# Minibinder variants against the T6SS amidase effector protein 4

The target was type VI secretion system (T6SS) amidase effector protein 4 from Oxalobacteraceae.

Target sequence: MKPAFITLRENYSSVDAVGQVALFGEIGWEDLIDQENFRNTCAIRVSLALIKSGVRLKGRMAIRKGPFKGALIEPGQARLSHMLASPALCGAPEKFCRATALAGVGQRQGLVAFFRIPGYLDGAGGHIDILLPSAGSKECGSACYWDCGEVWFWELR

Starting binder sequence: MKEKIKEFLDEMADELGDVTGNEELVKLFKEGKKKREINNEKDLEKFAKEMLKEIEKEIKKQGKNYDMKEIKEIFEEVLKDFKEKLKQ

In silico complex, binder last:
Amino acid sequence: MKPAFITLRENYSSVDAVGQVALFGEIGWEDLIDQENFRNTCAIRVSLALIKSGVRLKGRMAIRKGPFKGALIEPGQARLSHMLASPALCGAPEKFCRATALAGVGQRQGLVAFFRIPGYLDGAGGHIDILLPSAGSKECGSACYWDCGEVWFWELR
Amino acid sequence: MKEKIKEFLDEMADELGDVTGNEELVKLFKEGKKKREINNEKDLEKFAKEMLKEIEKEIKKQGKNYDMKEIKEIFEEVLKDFKEKLKQ
Repeated sequence: MKPAFITLRENYSSVDAVGQVALFGEIGWEDLIDQENFRNTCAIRVSLALIKSGVRLKGRMAIRKGPFKGALIEPGQARLSHMLASPALCGAPEKFCRATALAGVGQRQGLVAFFRIPGYLDGAGGHIDILLPSAGSKECGSACYWDCGEVWFWELR
Repeated sequence: MKEKIKEFLDEMADELGDVTGNEELVKLFKEGKKKREINNEKDLEKFAKEMLKEIEKEIKKQGKNYDMKEIKEIFEEVLKDFKEKLKQ
């Protein structure tokens, strides 16, 4: 089930607006703040925004406190992206290579995933974010990585 | 078949990196892939089981406390998805 983009955007907490400590404090993950595998929070932020927008995920880790206690976050970017590709969630994404992604996405808004970012986790690292509508430049909620191996895009209305 | 296997091997590497945040484990996985001919579902399944053992050994060598259950579950889910797609 795809949420409306404005709902997702309103529920999304960017890296600039909400740091890791505040994010993990909101969801009861204070004990995880210093762990290496939770330094990249992109999938956690997108998971939380989706949960707040009424989407149910089969993620690996539960929110421990607050109004969404018990809802499941998927902290892994690649796993969350494959999960979203399910017909039950967002369905098959449009997939682009580096050379075609900007033109292919155009001025549309939604969810975007960047796979195989150079220099990150030996080229296996990725990022997932919301893609903001823009007249001329492509902006993500926290960061865009258009120089990557593959881009997945889900348009949200 | 070869393109589907490549896609699932890439997915395994990506998810291993996500779960561990550990570049050396990703390198270990990629080197293990290079040492083997992975041409079918049985090869992929055997490779996954062997890689889990090598990853666990490397984690112990590094003195780290990654949850091997999570890594195993990720590999098993990727394999399950691959097997389901082959039946279609």

All structures and outcomes here were computed predictions about the binding interface, not measurements.

## Variant 1

Carrying D to T at position 18 and G to R at position 21, the binder was predicted to attach far less firmly than the starting design, which remained the reference. In helix 1, binder D18 had rested against target G76 and Q77 and hydrogen-bonded to the backbone of Q77 and A78. The binder's loop residue G21 had only grazed target E36, N37 and L121. The variant could not be placed reliably, so lost hydrogen bonds and a crowded loop were only possible explanations.

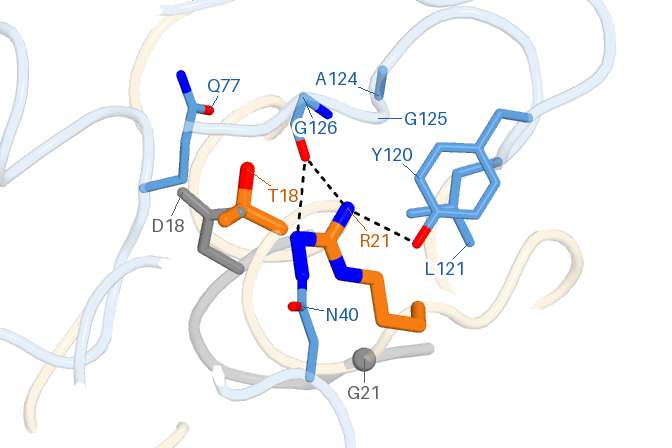
D to T at position 18 and G to R at position 21 (old side chains gray, new orange), with target residues including Q77, Y120 and L121 (blue). Only one of the repeated predictions is pictured each time, with dashes for its possible hydrogen bonds; some don't hold up in repeat predictions, and the text doesn't count them.

## Variant 2

Introducing D to E at position 14 gave far tighter predicted binding. On helix 1, binder D14 had scarcely reached target A78, F115, R116 and A124. Glutamate, longer by a methylene, formed a salt bridge with R116 and settled against A124. That reach apparently outweighed the packing lost elsewhere, between binder D18, V26 and I74 and target Q77, A124 and R79, respectively. This variant became the reference.

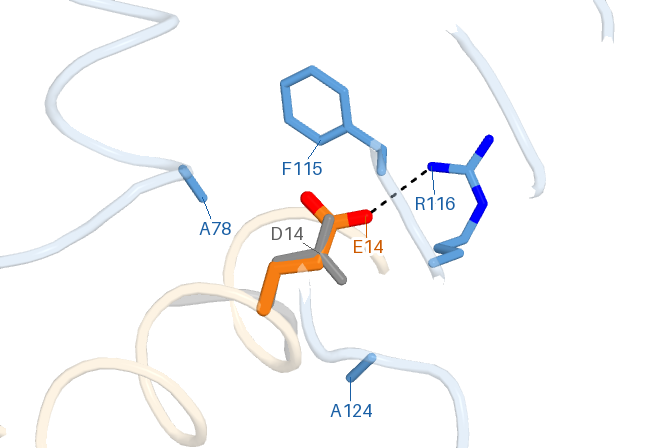
D to E at position 14, with target A78, F115, R116 and A124.

## Variant 3

The variant with E to D at position 14 and E to W at position 23 performed far worse than the reference in the predictions. Shortening binder residue 14 removed its salt bridge with target R116. On helix 2, binder W23 still lay against target L121 but gave up the glutamate's contacts with D122. Given variant 2, the reversal at position 14 could have accounted for the loss, and the tryptophan's share was unknown.

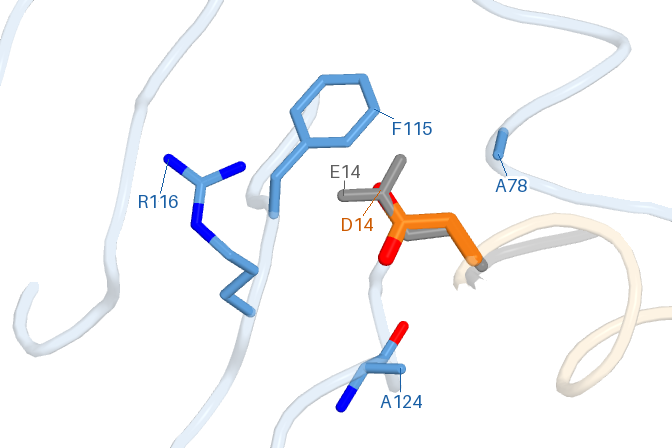
E to D at position 14, with target A78, F115, R116 and A124.

## Variant 4

For F to A at position 8 with I to L at position 74, the computed result was a gain in binding over the reference. Binder residue 8, in helix 1, had no consistent target contact in either form. On helix 4, binder L74 leaned against target R79, which isoleucine had only brushed. Leucine's different branching may have suited the arginine's long side chain, but neither swap was tested alone. Both were carried into the new reference.

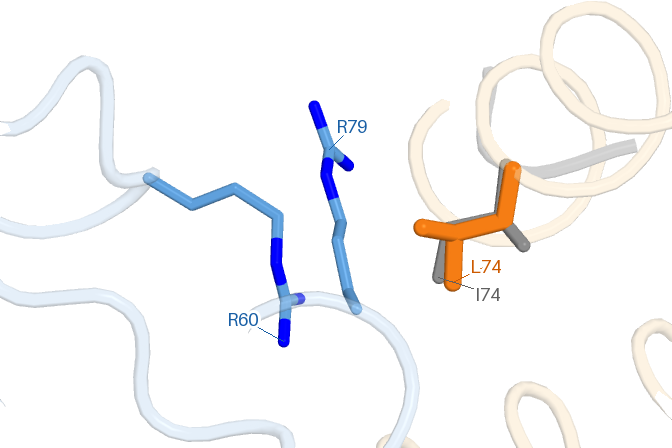
I to L at position 74, with target R60 and R79.

## Variant 5

The binder with V to Y at position 19 was expected to bind about as avidly as the reference, and the swap was not kept. This helix 1 residue hydrogen-bonded to target N37 through its backbone, which tyrosine did too. The salt bridge between binder E77 and target R79 disappeared without evident cost.

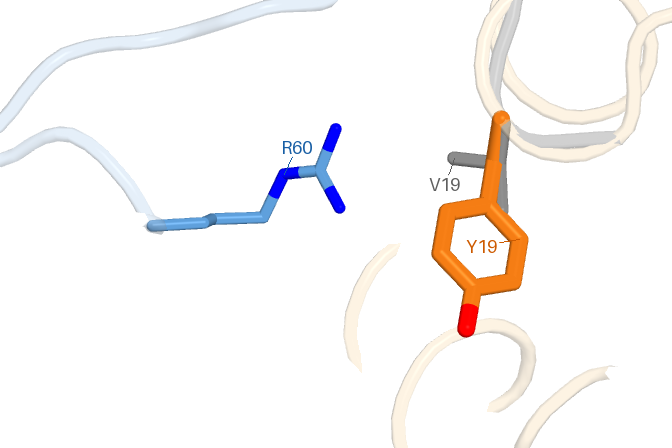
V to Y at position 19, with target R60.

## Variant 6

With N to F at position 22 and K to Q at position 64, the modelled binder attached far less firmly. Both positions lay in loops. Binder residue 22 only skimmed target L121 before and after, while neutral Q64 lost the salt bridge that lysine had made with target E36. That lost charge pair may have been responsible, although phenylalanine could also have disturbed its own loop.

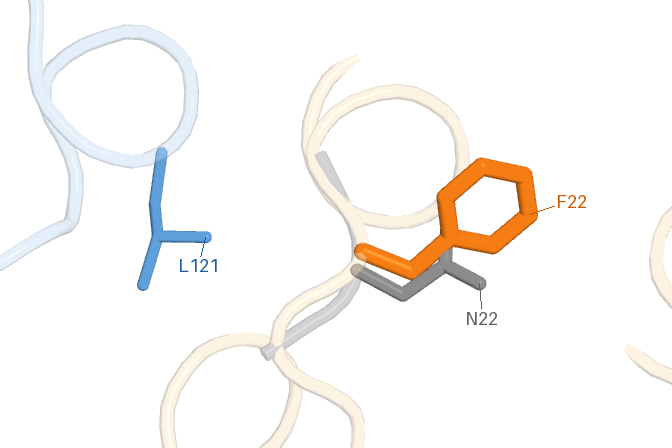
N to F at position 22, with target L121.

## Variant 7

Introducing D to Y at position 10 left predicted binding about steady, and the reference stood. On helix 1, binder Y10 lay against target R116, which aspartate had hardly reached. Aromatic rings often pair well with arginine, but this added contact brought no clear benefit.

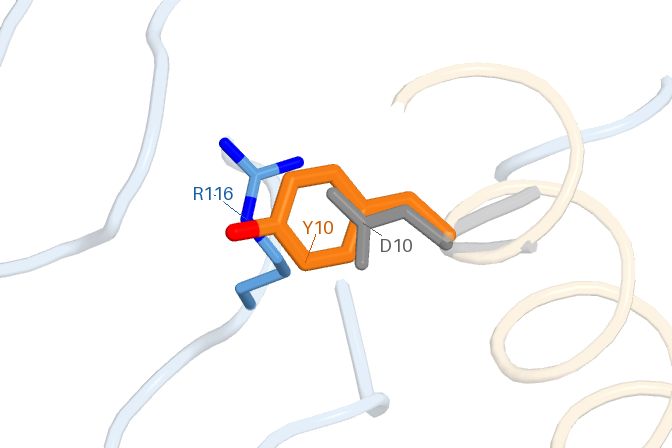
D to Y at position 10, with target R116.

## Variant 8

The variant with K to N at position 30 was predicted to perform on par with the reference and was not adopted. On helix 2, binder N30 kept the hydrogen bond to the backbone of target D122 and replaced lysine's salt bridge to that residue with a neutral hydrogen bond, so a charge seemed unnecessary here. Elsewhere, binder V26 met target L121, and binder K6 came near the similarly charged target R116.

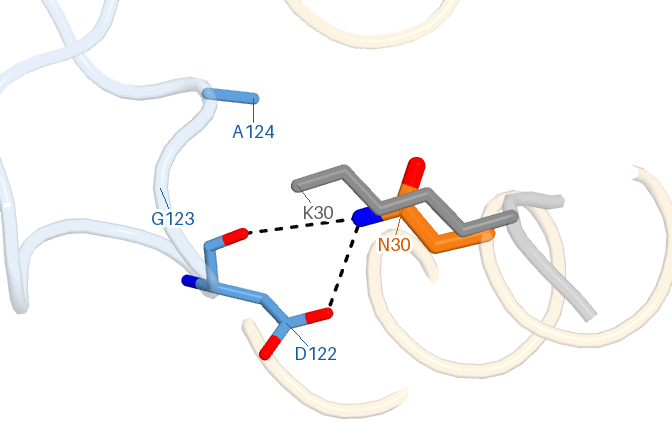
K to N at position 30, with target D122, G123 and A124.

## Variant 9

For E to A at position 23, computed binding showed rough parity with the reference, which was retained. Binder E23 had touched target L121 and D122 and hydrogen-bonded to the D122 backbone, at the price of placing like charges together. Alanine kept only the L121 contact, and binder K30 lost its salt bridge to D122. Relief from repulsion may have offset these losses.

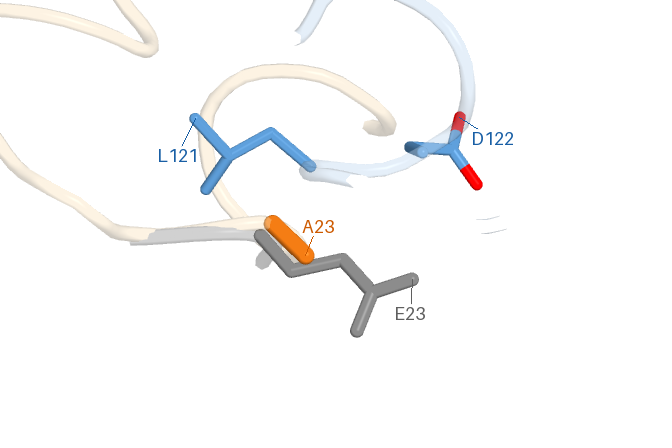
E to A at position 23, with target L121 and D122.

## Variant 10

The binder with V to L at position 26 and E to W at position 70 was expected to bind far less avidly than the reference. Binder V26, in helix 2, had sat against target D122, and binder E70, in helix 4, had formed a salt bridge with target R60. Tryptophan could not supply that charge, and both swaps added bulk. The modelled placement was too uncertain to show what had happened at either site.

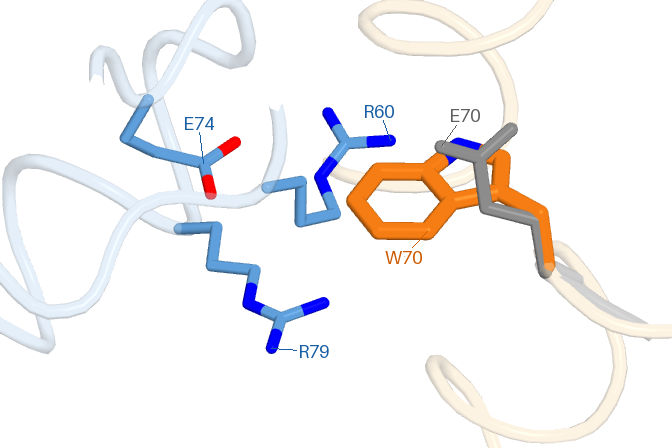
E to W at position 70, laid onto the earlier design's pose, with target R60, E74 and R79.

## Variant 11

Carrying E to Q at position 15 and G to A at position 21, the binder was predicted to attach with about equal firmness, and neither swap was kept. In helix 1, binder Q15 rested on target R79 as glutamate had, suggesting that this contact did not need a charge. In the loop, binder A21 gained a closer contact with target N37, while binder L74 lost its packing against R79.

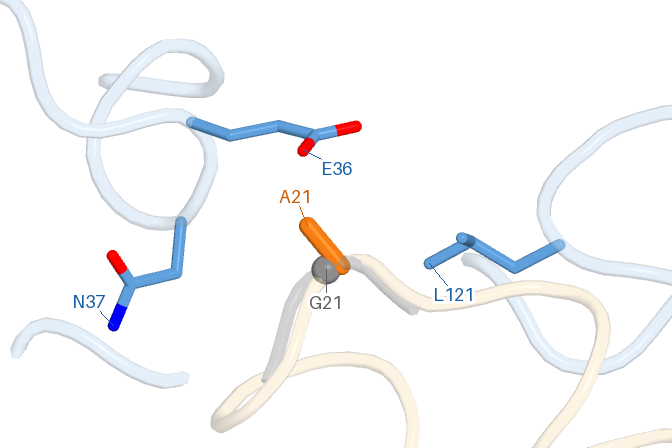
G to A at position 21, with target E36, N37 and L121.

## Variant 12

Introducing V to S at position 19 gave essentially steady modelled binding and left the reference in place. Serine, like tyrosine, preserved the backbone hydrogen bond to target N37, which probably explained why such different side chains were tolerated. Binder L74 picked up a contact with target R60, and binder E77 again lost its salt bridge to target R79.

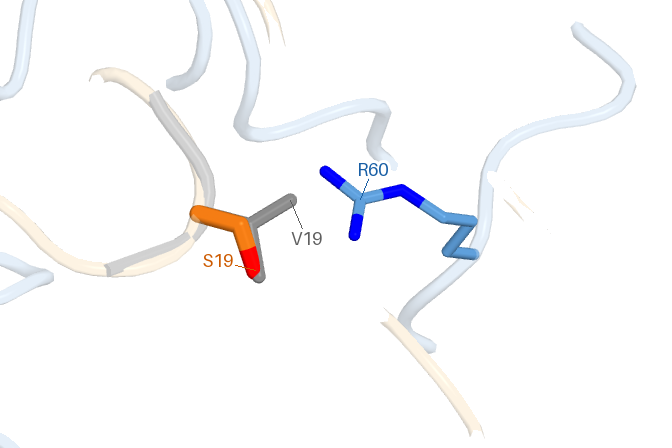
V to S at position 19, with target R60.

## Variant 13

The variant with E to Y at position 14 and K to R at position 27 was predicted to perform far worse than the reference. Binder Y14 spread over target A78, F115, R116 and A124 and hydrogen-bonded to the R116 backbone, but the salt bridge was gone. On helix 2, binder R27 only brushed target D122, where lysine had sat closely. Binder E11 and V26 also lost their packing against target H82 and D122, respectively. The result fitted a need for the charge pair at position 14, although the swaps were not separated.

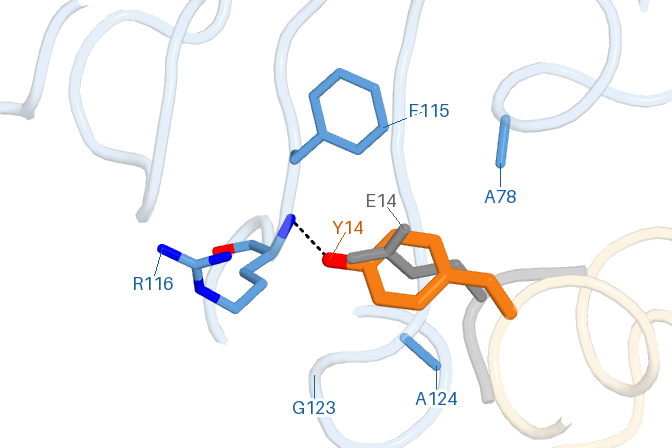
E to Y at position 14, with target A78, F115, R116 and A124.

## Variant 14

For E to R at position 11, the computed result was a gain in binding, and this variant became the reference. On helix 1, binder R11 lay against target H82 just as glutamate had, while binder L74 lost its packing against target R79. The contacts did not explain why reversing the charge helped.

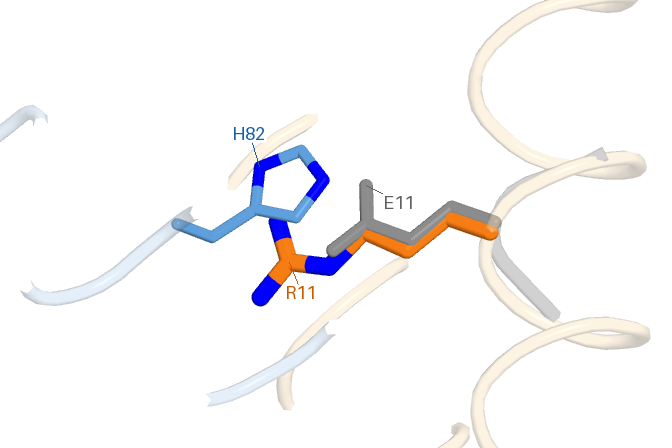
E to R at position 11, with target H82.

## Variant 15

The binder with E to K at position 23 was expected to bind about as avidly as the reference, so glutamate stayed. Like alanine, lysine kept only the contact with target L121. The repulsion from target D122 went, but so did the hydrogen bond to its backbone and its salt bridge with binder K30, perhaps an even trade again.

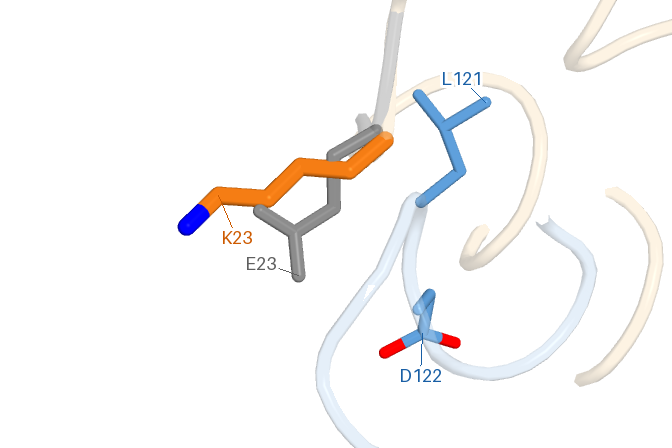
E to K at position 23, with target L121 and D122.

## Variant 16

Carrying D to W at position 10 and E to R at position 23, the modelled binder attached about as firmly as the reference, and neither swap was carried forward. Binder W10 covered target R116 and A124, while binder R23 stayed on target L121 and formed a salt bridge with D122. Binder E14, however, lost its packing against R116, which may have cancelled any benefit.

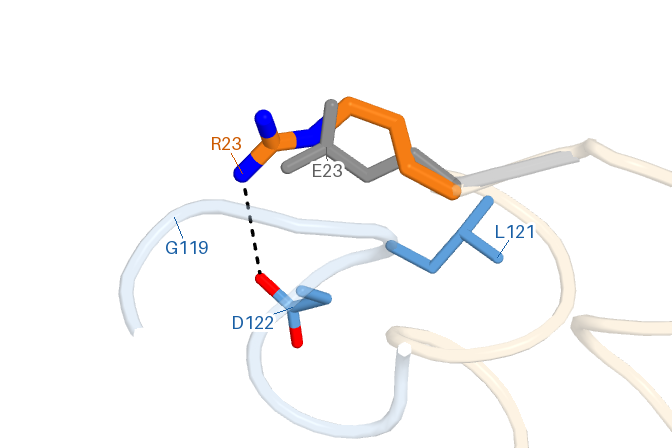
E to R at position 23, with target G119, L121 and D122.

## Variant 17

Introducing V to H at position 26 gave looser predicted binding. Binder V26 had simply rested on target D122. Histidine touched D122 and A124 and hydrogen-bonded to the D122 side chain and the backbone of L121 and D122. Meanwhile, binder E14 lost its contact with target A124, and binder E23 lost both its hydrogen bond and its repulsion at D122. The larger polar ring may have displaced its neighbours at a cost its own bonds did not repay.

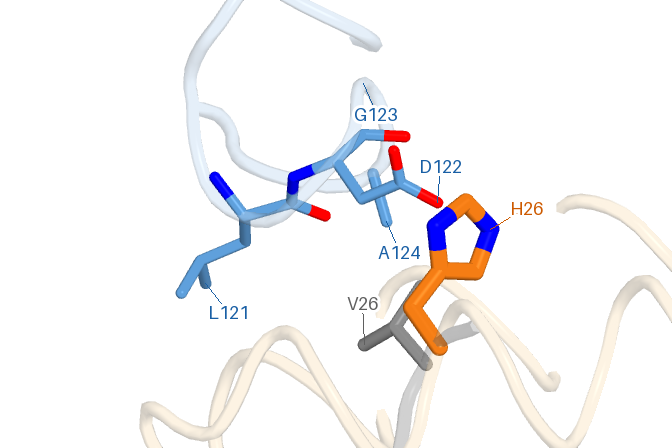
V to H at position 26, with target L121, D122, G123 and A124.

## The best design and what the predictions favored

Variant 14 was the best overall, with a confidently modelled interface and far better predicted binding than the start. It carried F to A at position 8, E to R at position 11, D to E at position 14 and I to L at position 74.

Final binder sequence: MKEKIKEALDRMAEELGDVTGNEELVKLFKEGKKKREINNEKDLEKFAKEMLKEIEKEIKKQGKNYDMKEIKELFEEVLKDFKEKLKQ

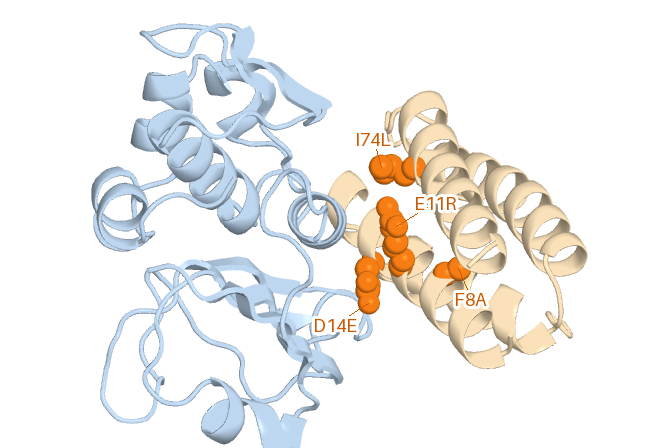
The final complex, with the target pale blue, the binder pale orange and side chains that differ from the start as orange spheres.

The predictions most clearly favored glutamate at binder position 14, an acid long enough to reach target R116. They also favored arginine at 11, beside target H82, and the combination of alanine at 8 and leucine at 74.

Binder D18, bonded to the backbone of target Q77 and A78, appeared worth preserving, as did binder K64 and E70, paired with target E36 and R60. That evidence came only from double swaps. Binder positions 10, 15, 19, 23 and 30 tolerated other side chains, and extra contacts there brought no clear predicted gain.

The predictions disfavored aspartate at 14 and histidine at 26. Tyrosine at 14 and bulky residues at 21, 22 and 70 also accompanied large losses, though each came with another swap.